The starting design is an 87-residue helical minibinder, modelled against the archaeal small ribosomal subunit protein eS6. All structures and all changes in binding described here are computed predictions, not measurements.

Target sequence: MTYRVVISQKDRAMQITVEPNNFLKAFLGKKIGDTIDGGLIGYPGYEFIITGGSDVAGFPMRKDVAGGIKKRILVSKPCTGVRGKRIKKGDRIRILVRGNTITDQIVQVNCVVTKEGKVQLFIDKKEGDADAAPAEGAEAAKDDKKKKKK

Starting design: DLLRRLLRRFIRKLKKVDSEDAKKLIITIRRILRTGEVSDLSILVFVVFYDDFPEEFRRDIKRIIRAMLREGEYSEETIRRARRVLQ

A model of the two together, with the target as the first chain:
């Protein structure tokens, strides 16, 4: 069984796999919005805030649903955690979501960095490196411009 | 059944303890009682936090782990770790 943590910082994200013991020690009973110590997941000195997560079946956690429950909610328009194109005007659908508390059924936690430690999560390319991937560099710049306009 | 009775009794004891570890076990017990589902991670909650509790609570944790192992199937790794606690 694989337990994952998605760590975001600024506009970048990475995914790590965490041992079940460390996953439980770090996250069990925590809620979306809680701060956790990165030392338990391999990043001593770091602090993270939980932003979300997913259960074993892939149902997302929602901040606005209290507890560690699985609950059907009615939605009348596309929102986070909804496969949006399924909703027509005038339709109300029930979707299954998880509450805001990490339980033993959660297998992925999403978090963002609030305090940096010694080890950098994302290693930036130093200036002066030849554009080791000219196509990659050009495509990345164009993609960034598109994202910001959207 | 035996597991559900053990869990209901233990949660009452846990509510008298004002600790973060007790809250973590309470959340897990409530989830199990609500759904009836027990997974490898469910057993590991009791295994991982076992040493953080006094002897009286450890006895209850051992009983719960034994009941879980009897009523379900788990990975060999999980069974091995659970049995190490039960020794």
């Amino acid at each position: 069984m694989t337990y994952r943590v998605v760590i975001s910082q600024k506009d970048r994200a990475m995914q790590i796999t965490v041992e079940p013991n460390n996953f439980l020690k770090a996250f069990l009973g925590k809620k979306i919005g809680d701060t956790i110590d990165g030392g338990l997941i391999g990043y001593p000195g770091y602090e993270f805030i939980i932003t979300g997560g997913s259960d074993v079946a892939g149902f997302p956690m929602r901040k606005d649903v209290a507890g560690g429950i699985k609950k059907r909610i009615l939605v009348s328009k596309p929102c986070t955690g909804v496969r949006g194109k399924r909703i027509k005007k005038g339709d109300r659908i029930r979707i299954l979501v998880r509450g805001n508390t990490i339980t033993d059924q959660i297998v992925q936690v999403n978090c963002v960095v609030t305090k940096e430690g010694k080890v950098q999560l994302f290693i930036d390319k130093k200036e002066g490196d030849a554009d080791a991937a000219p196509a990659e560099g050009a495509e990345a710049a164009k993609d960034d411009k598109k994202k910001k306009k959207k | 059944d035996l597991l559900r009775r053990l869990l209901r009794r233990f949660i009452r004891k846990l509510k008298k303890v004002d600790s973060e570890d007790a809250k973590k076990l309470i959340i897990t017990i409530r989830r199990i009682l609500r759904t009836g589902e027990v997974s490898d991670l469910s057993i590991l909650v009791f295994v991982v936090f076992y040493d953080d509790f006094p002897e009286e609570f450890r006895r209850d944790i051992k009983r719960i782990i034994r009941a879980m192992l009897r009523e379900g199937e788990y990975s060999e790794e999980t069974i091995r770790r659970a049995r190490r606690v039960l020794q």

The binder sits on the target mainly through its second and third helices. From helix 3, L41, L44, V45, V48 and F49 cover a largely nonpolar patch formed by target Y3, P20, N21, L24, K25 and L28. Binder D52 makes a salt bridge with target K25, and R81, in helix 5, hydrogen-bonds to target N21. From helix 2, K24 lies against target L28, and R34 reaches target G68 and I69. The target loop bearing D104 and Q105 meets binder T28, R31, E37 and S42, with R31 forming a salt bridge to D104.

Each variant is built on the best design so far, called the reference, and compared with it. Substitutions always refer to the binder.

With K24→I, I27→E and R31→N, all in helix 2, engagement with the target likely fades sharply. The variant cannot be placed on the target with any confidence, so only the old contacts can be read. Binder K24 leans on target L28, I27 grazes the area around target T103, and R31 pairs with target D104. Asparagine is too short and lacks the charge to reproduce that salt bridge, and the new glutamate adds negative charge near an acidic loop. Either could contribute, but the three substitutions are not separated.

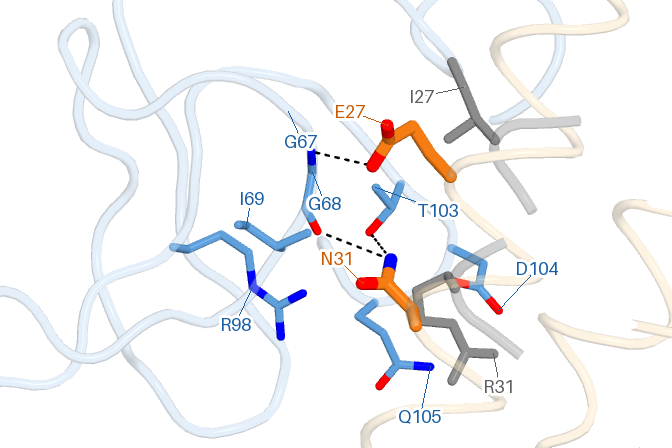
R31→N and I27→E near target I69, R98, T103, D104 and Q105, with old side chains in gray, new ones in orange and target residues in blue. Throughout, dashed lines are the polar contacts of just the one model drawn; the text follows the consensus of the predictions, so the two can differ.

Given R31→K, R34→Q and L41→Y, the variant is expected to fall far short of the reference in binding. Again no reliable complex emerges. Lysine keeps the charge of R31 but offers fewer hydrogen-bonding options to target D104, and glutamine has less reach than R34 toward the backbone of target G68. Binder L41 is tucked among target Y3, L24 and D104, where a tyrosine ring may not fit.

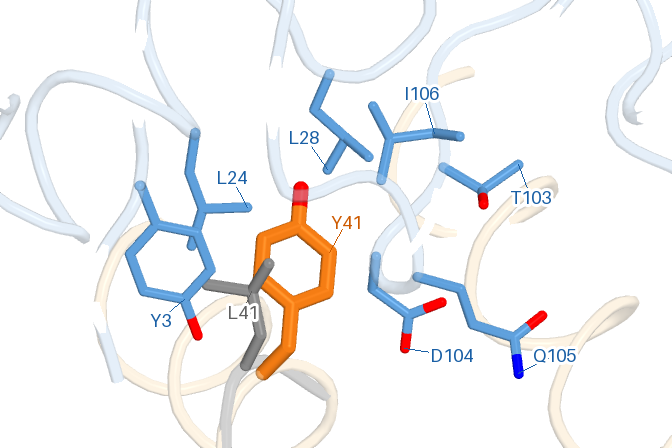
L41→Y overlaid on the reference pose, near target Y3, L24, L28 and D104.

T28→V, L44→M and V45→A together render the binder more potent in the prediction. In helix 2, V28 keeps the contact with target D104 and adds one with target L28, plausibly because a methyl group suits a leucine neighbor better than a hydroxyl does. In helix 3, M44 rests on target P20 as leucine did, and the smaller A45 keeps target L24 while giving up L28. Binder L41 also now reaches target F23. The set may let the helices settle more closely, though no single substitution can take the credit. All three are carried forward in the new reference.

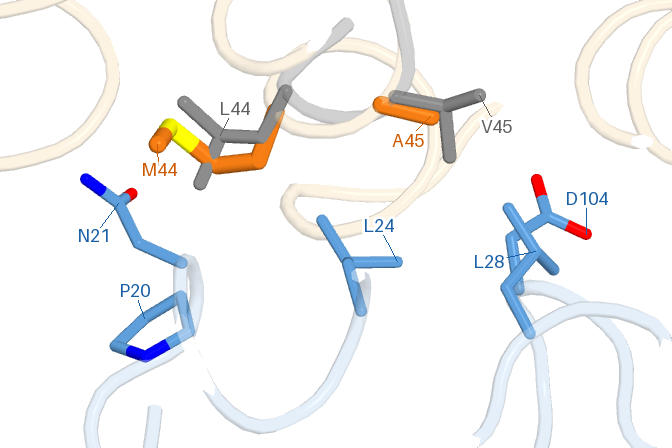
V45→A and L44→M beside target P20, N21, L24 and L28.

Binding-wise, the variant with S39→Y, D40→F and L41→W is predicted to be severely impaired. Its position on the target is left unresolved. In the reference, the loop residue S39 hydrogen-bonds to the backbone of target D104, D40 skims target Y3, and L41 is enclosed by target Y3, F23, L24 and D104. Three consecutive aromatic side chains at the start of helix 3 probably demand more room than this corner has.

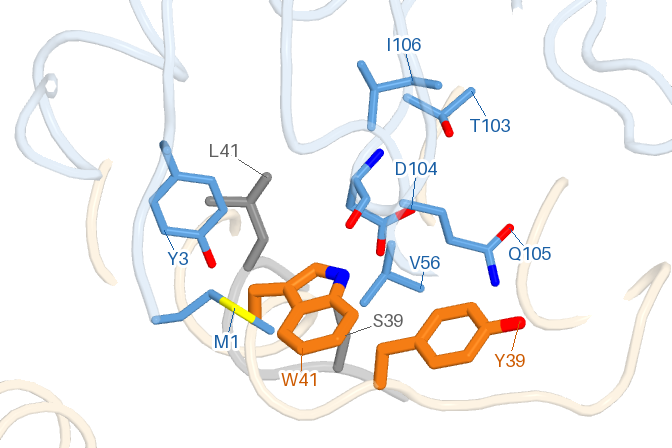
L41→W and S39→Y overlaid on the reference pose, near target M1, Y3, V56 and D104.

For K24→Y, D40→N and L41→R, the computed consequence for complex formation is a large loss. There is no trustworthy arrangement to inspect. Binder K24 normally hydrogen-bonds to the backbone of target K25 while lying along target L28, a dual role that a rigid ring would struggle to fill. Arginine at 41 would bring a long, charged side chain into mostly nonpolar surroundings. D40, which only brushes target Y3, has the least contact to lose.

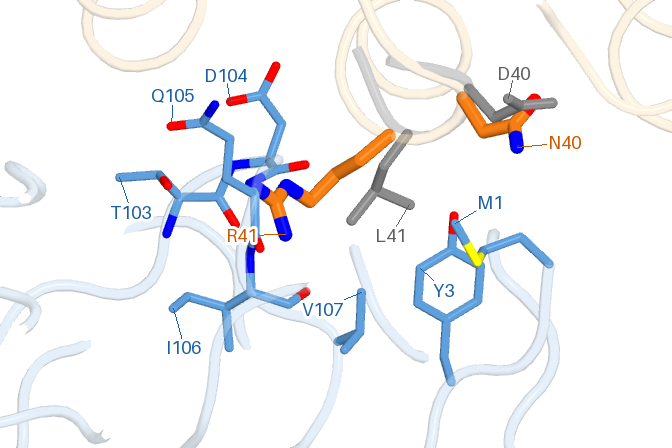
L41→R and D40→N overlaid on the reference pose, near target M1, Y3, D104 and V107.

The binder bearing K24→F, L41→V and F49→W underperforms the reference by a wide predicted margin. It too finds no convincing placement. Phenylalanine cannot supply the side-chain hydrogen bond of K24, valine reshapes the contact around target Y3 and F23, and tryptophan enlarges the ring that lies on target L24 and K25. Keeping positions 41 and 49 hydrophobic is not enough in this combination.

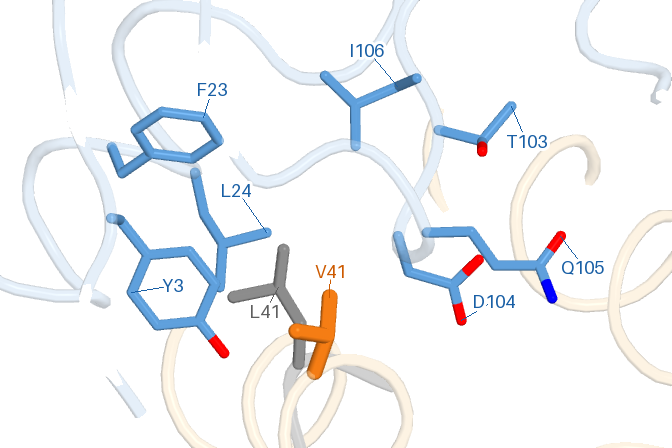
L41→V overlaid on the reference pose, near target Y3, F23, L24 and D104.

With F49→Q alone, engagement with the target likely weakens greatly. The phenyl ring in helix 3 covers target L24 and the aliphatic stem of K25, whereas glutamine only grazes target L28. Binder V48 also loses target K25, and R81 loses its hydrogen bond to target N21. A new contact between binder D40 and target M1 does not compensate. This single substitution suggests that a broad nonpolar face at 49 holds helix 3 against the target helix.

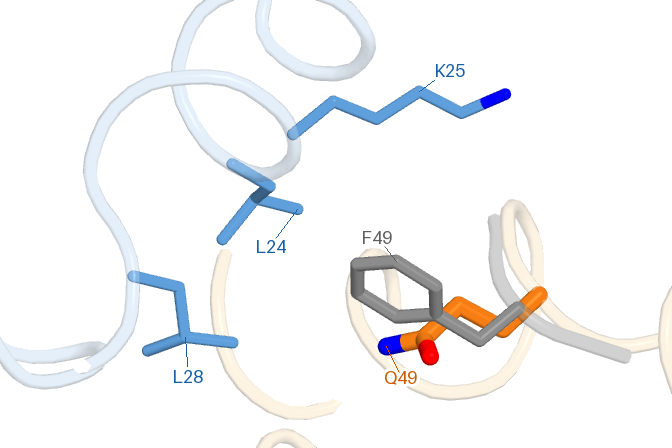
F49→Q beside target L24, K25 and L28.

Given V48→T, the variant is expected to surpass the reference in binding. Valine in this helix 3 position touches target N21, L24 and K25. Threonine keeps N21 and K25 but lets go of L24, and binder R81 loses its hydrogen bond to target N21. A hydroxyl may be comfortable beside these polar neighbors, but the contacts do not explain the gain. T48 is carried forward.

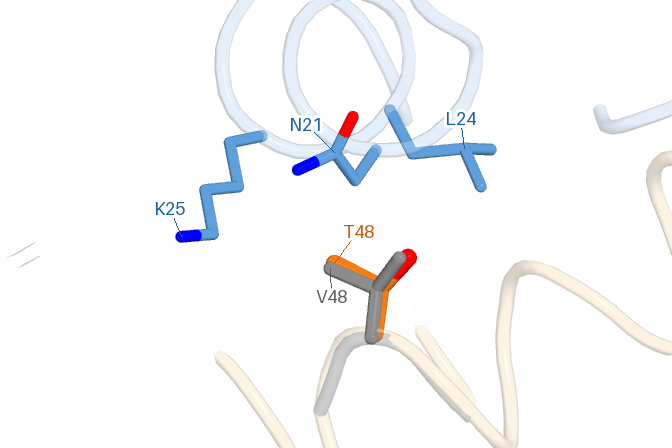
V48→T beside target N21, L24 and K25, with the earlier binder overlaid on the new pose.

V28→S, R34→E and E37→M leave the binder far less potent by prediction. S28 gains a hydrogen bond to target D104 but gives up the nonpolar contact of valine with target L28. E34 hardly reaches target I69, against which arginine rested, and M37 loses the hydrogen bond from the binder loop to target Q105. One new hydrogen bond apparently cannot offset these combined changes.

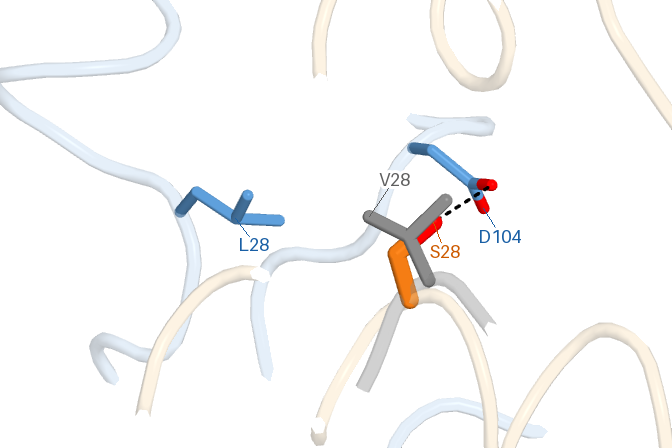
V28→S beside target L28 and D104.

In modelled binding, the variant with A45→H, T48→L and R81→M is heavily impaired. No dependable docking is found. A45 sits directly against target L24, where a histidine ring could push helix 3 away, and leucine adds bulk beside target N21 and K25. Methionine also cannot keep the salt bridge that binder R81 makes with target E19 in the current reference. Crowding and the lost charge pair are both plausible causes.

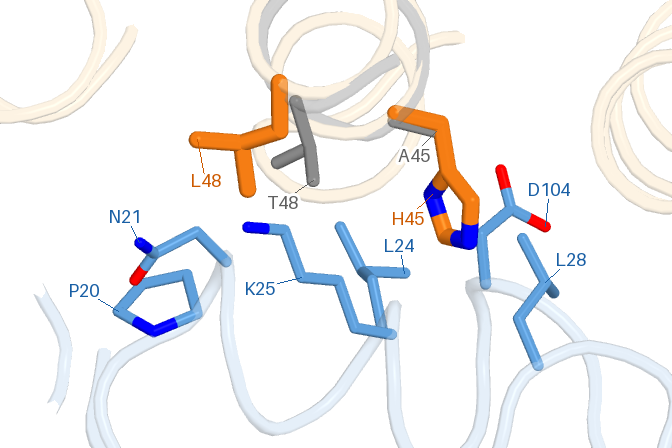
T48→L and A45→H overlaid on the reference pose, near target P20, N21, L24 and K25.

K24→E, E37→M and L41→F bring a large predicted loss in complex formation. The binder adopts a different pose. F41 leaves the site around target Y3, P20, F23, L24 and D104 for a patch that includes target Y43, P44, Y46 and L121. Binder E24 moves to target P44, abandoning the K25 backbone and L28, and M37 makes no lasting contact. The new contacts of F41 more likely signal displacement from the original site than a useful anchor.

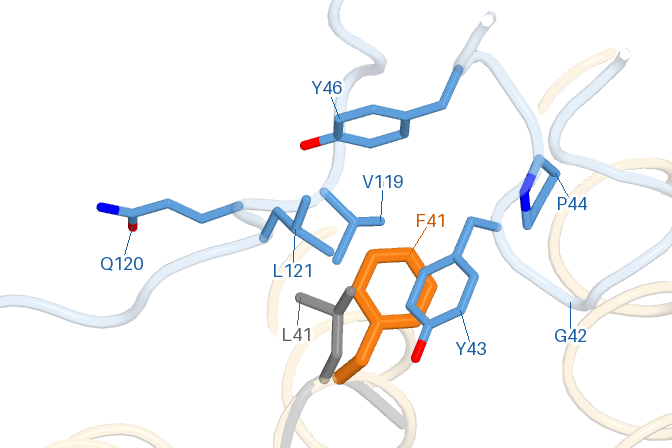
L41→F beside target Y43, P44, Y46, V119 and L121, with the earlier binder overlaid on the new pose.

The binder bearing D1→S, L41→P and S42→T is predicted to outperform the reference. P41 trades the contacts of leucine for target M1, V56 and V107. Proline is compact and often well tolerated in the first turn of a helix, where it may steady the local backbone. T42 keeps the hydrogen bond to target D104 and adds one to Q105.

The surroundings adjust as well. Binder S39 now hydrogen-bonds to target Q105 while E37 ceases to, R31 reaches target T103, and T48 picks up target L24 as A45 loses it. Position 1 stays clear of the target before and after, so the gain probably arises at 41 and 42, whose effects cannot be separated. All three substitutions enter the reference.

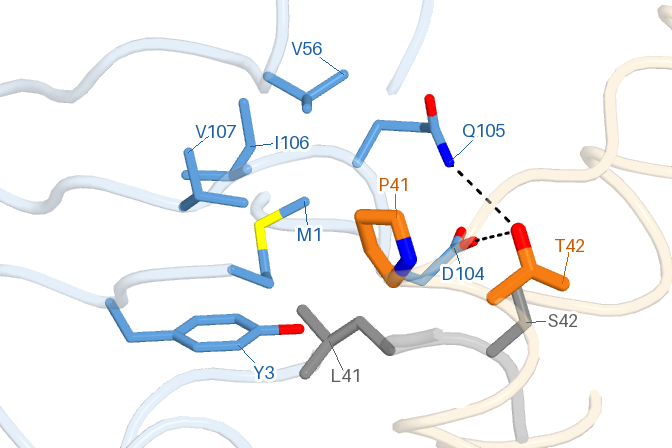
L41→P and S42→T beside target M1, Y3, V56, D104, Q105 and V107.

With F10→L, engagement with the target likely remains steady. Neither side chain at this helix 1 position makes a persistent contact with the target. A salt bridge appears elsewhere, between binder E37 and target K70, without evident benefit. The reference keeps F10.

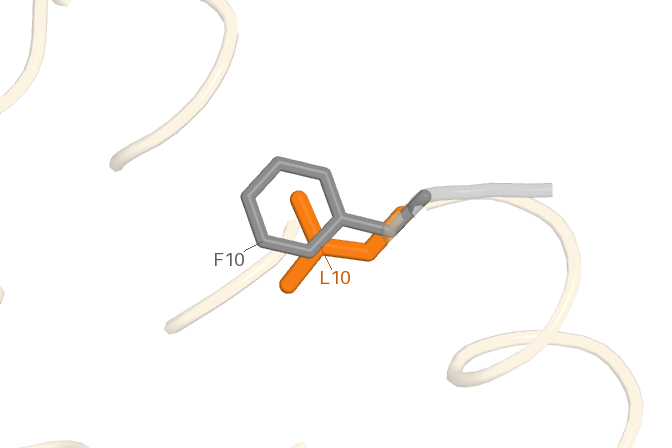
F10→L, with no target residue near enough to be drawn.

Given R34→M, the variant is expected to roughly equal the reference in binding. By now R34, in helix 2, only skims target G68 and I69. Methionine makes a fuller nonpolar contact with I69, yet the outcome hardly moves, suggesting a peripheral position whose positive charge is dispensable. R34 stays.

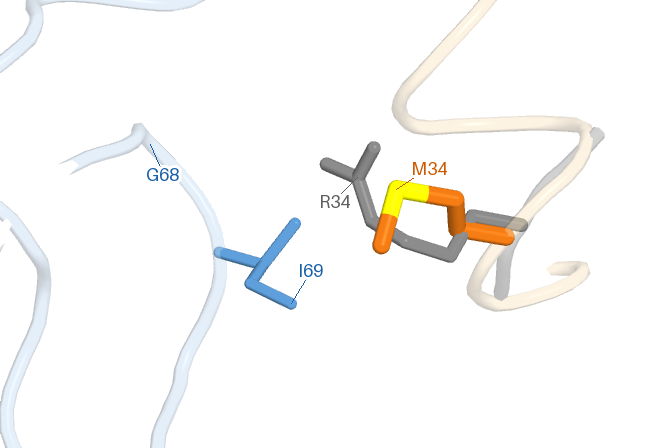
R34→M beside target G68 and I69.

R31→W makes the binder much less potent in the model. Arginine lies along target T103 and Q105 and forms the salt bridge with D104. Tryptophan turns instead to target I69 and K70, and binder E37 again pairs with target K70. Because this substitution stands alone, it is good evidence that helix 2 relies on the hold of R31 on the D104 loop, which added aromatic surface does not replace.

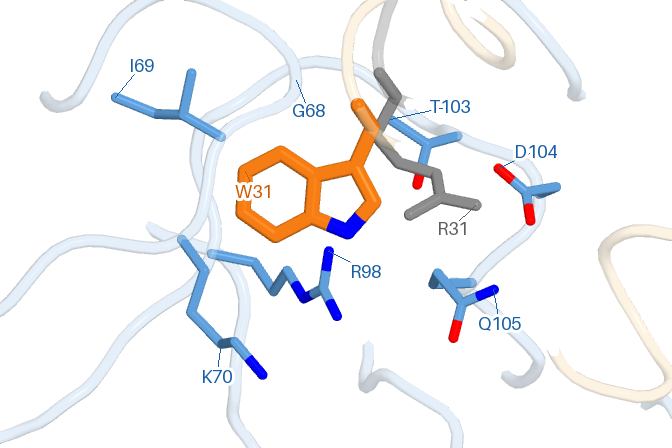
R31→W among target I69, K70, T103, D104 and Q105.

Binding-wise, the variant with R34→L, M44→Y and T48→W is predicted to be impaired. L34 rests on target I69, and Y44 keeps target P20 while adding M1. W48 retains target N21, L24 and K25 but lacks the hydrogen bond that T48 makes to N21 in the current reference. Binder R81 also loses its salt bridge with target E19. Since position 34 accepts methionine, suspicion falls more on the two large rings in helix 3, which may disturb the fit along the target helix.

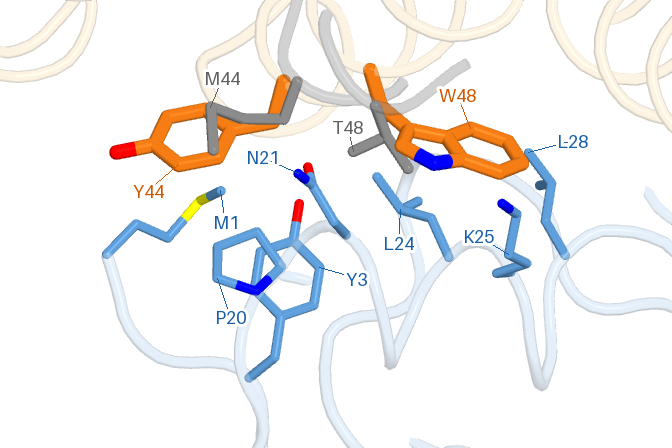
T48→W and M44→Y beside target M1, P20, N21, L24 and K25.

For T48→V, the computed consequence for complex formation is no real difference. Valine gives up the hydrogen bond to target N21, keeps the nonpolar contacts with N21, L24 and K25, and adds target P20. The earlier advantage of threonine therefore seems to depend on the surrounding design, and here either small, branched side chain serves. T48 is retained.

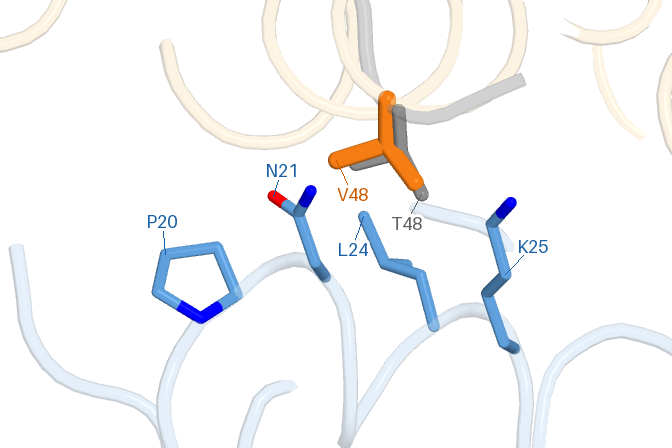
T48→V beside target P20, N21, L24 and K25.

The binder bearing K24→A, R31→N and E37→D is predicted to perform far below the reference. A24 still touches target L28 but loses the hydrogen bond to the backbone of target K25. N31 makes only glancing contacts around target D104, with no salt bridge, and binder R81 slips off target P20. D37 gains a salt bridge with target R98 and I27 meets target G29, but these do not make up the deficit. The result fits the importance of R31, with a possible contribution from K24.

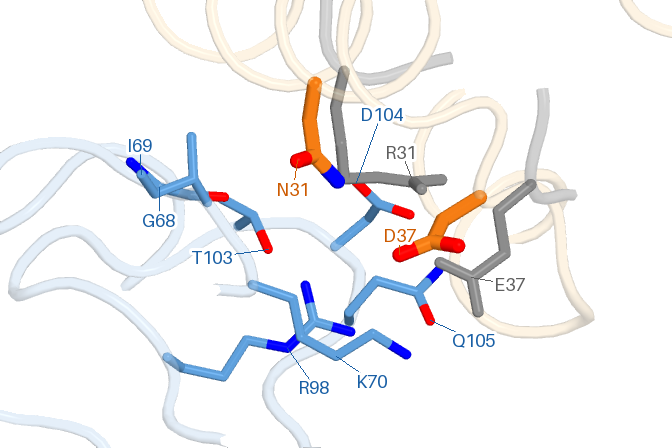
R31→N and E37→D among target K70, R98, T103, D104 and Q105.

With R34→M, T48→V and D51→E, engagement with the target likely stays about the same. M34 again lies against target I69, and V48 touches target P20, N21 and L24, without the hydrogen bond to N21 or the contact with K25. Position 51, in helix 3, remains out of the interface with either acid. Two individually neutral substitutions thus stay neutral in this combination, and the reference is unchanged.

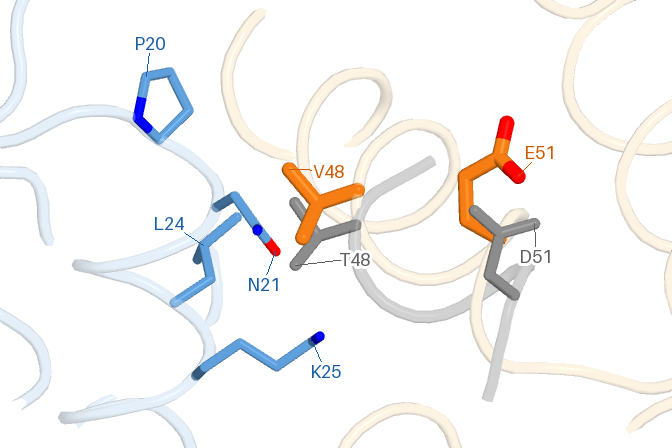
T48→V and D51→E, with target P20, N21, L24 and K25.

The best design overall carries D1→S, T28→V, L41→P, S42→T, L44→M, V45→A and V48→T. It is predicted to bind far better than the starting design, and its interface is modelled with confidence.

Final design: SLLRRLLRRFIRKLKKVDSEDAKKLIIVIRRILRTGEVSDPTIMAFVTFYDDFPEEFRRDIKRIIRAMLREGEYSEETIRRARRVLQ

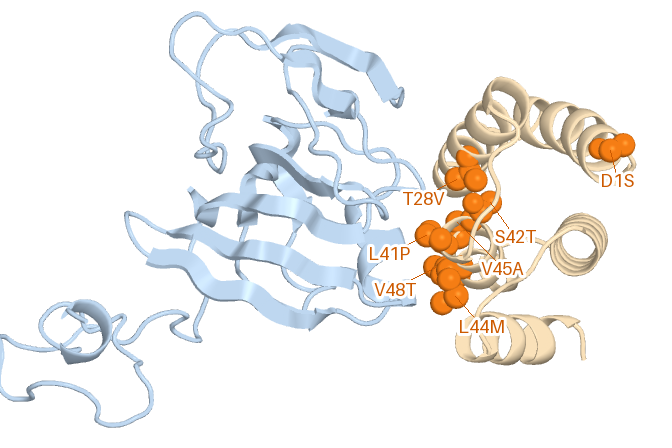
The whole final complex, with the target in pale blue, the binder in pale orange and the side chains that differ from the start as orange spheres.

The predictions favor a binder that holds two neighboring parts of this target. On the target helix, they call for a broad nonpolar side chain at binder position 49, with F49 covering target L24, K25 and L28. At the target's D104 loop, they favor the reach and positive charge of binder R31, accompanied by the small hydroxyl side chains of S39 and T42. Single substitutions support F49 and R31 most directly.

Around these anchors, the preferred side chains are mostly modest in size: V28 against target L28, P41 against target M1, V56 and V107, M44 on target P20, alanine at 45, and threonine or valine at 48. The best design also keeps binder K24 bonded to the backbone of target K25, D52 paired with target K25, and R81 paired with target E19, although none is tested alone. Binder positions 10, 34 and 51 tolerate L, M and E respectively.

The predictions argue against removing the arginine at 31 or placing a polar side chain at 49. Variants that replace K24, or put bulky residues at 41, 45 or 48, also fare poorly, though always alongside other substitutions. New contacts toward target I69, K70 or R98 bring no predicted gain in these variants and do not make up for a weakened hold on the target helix or the D104 loop.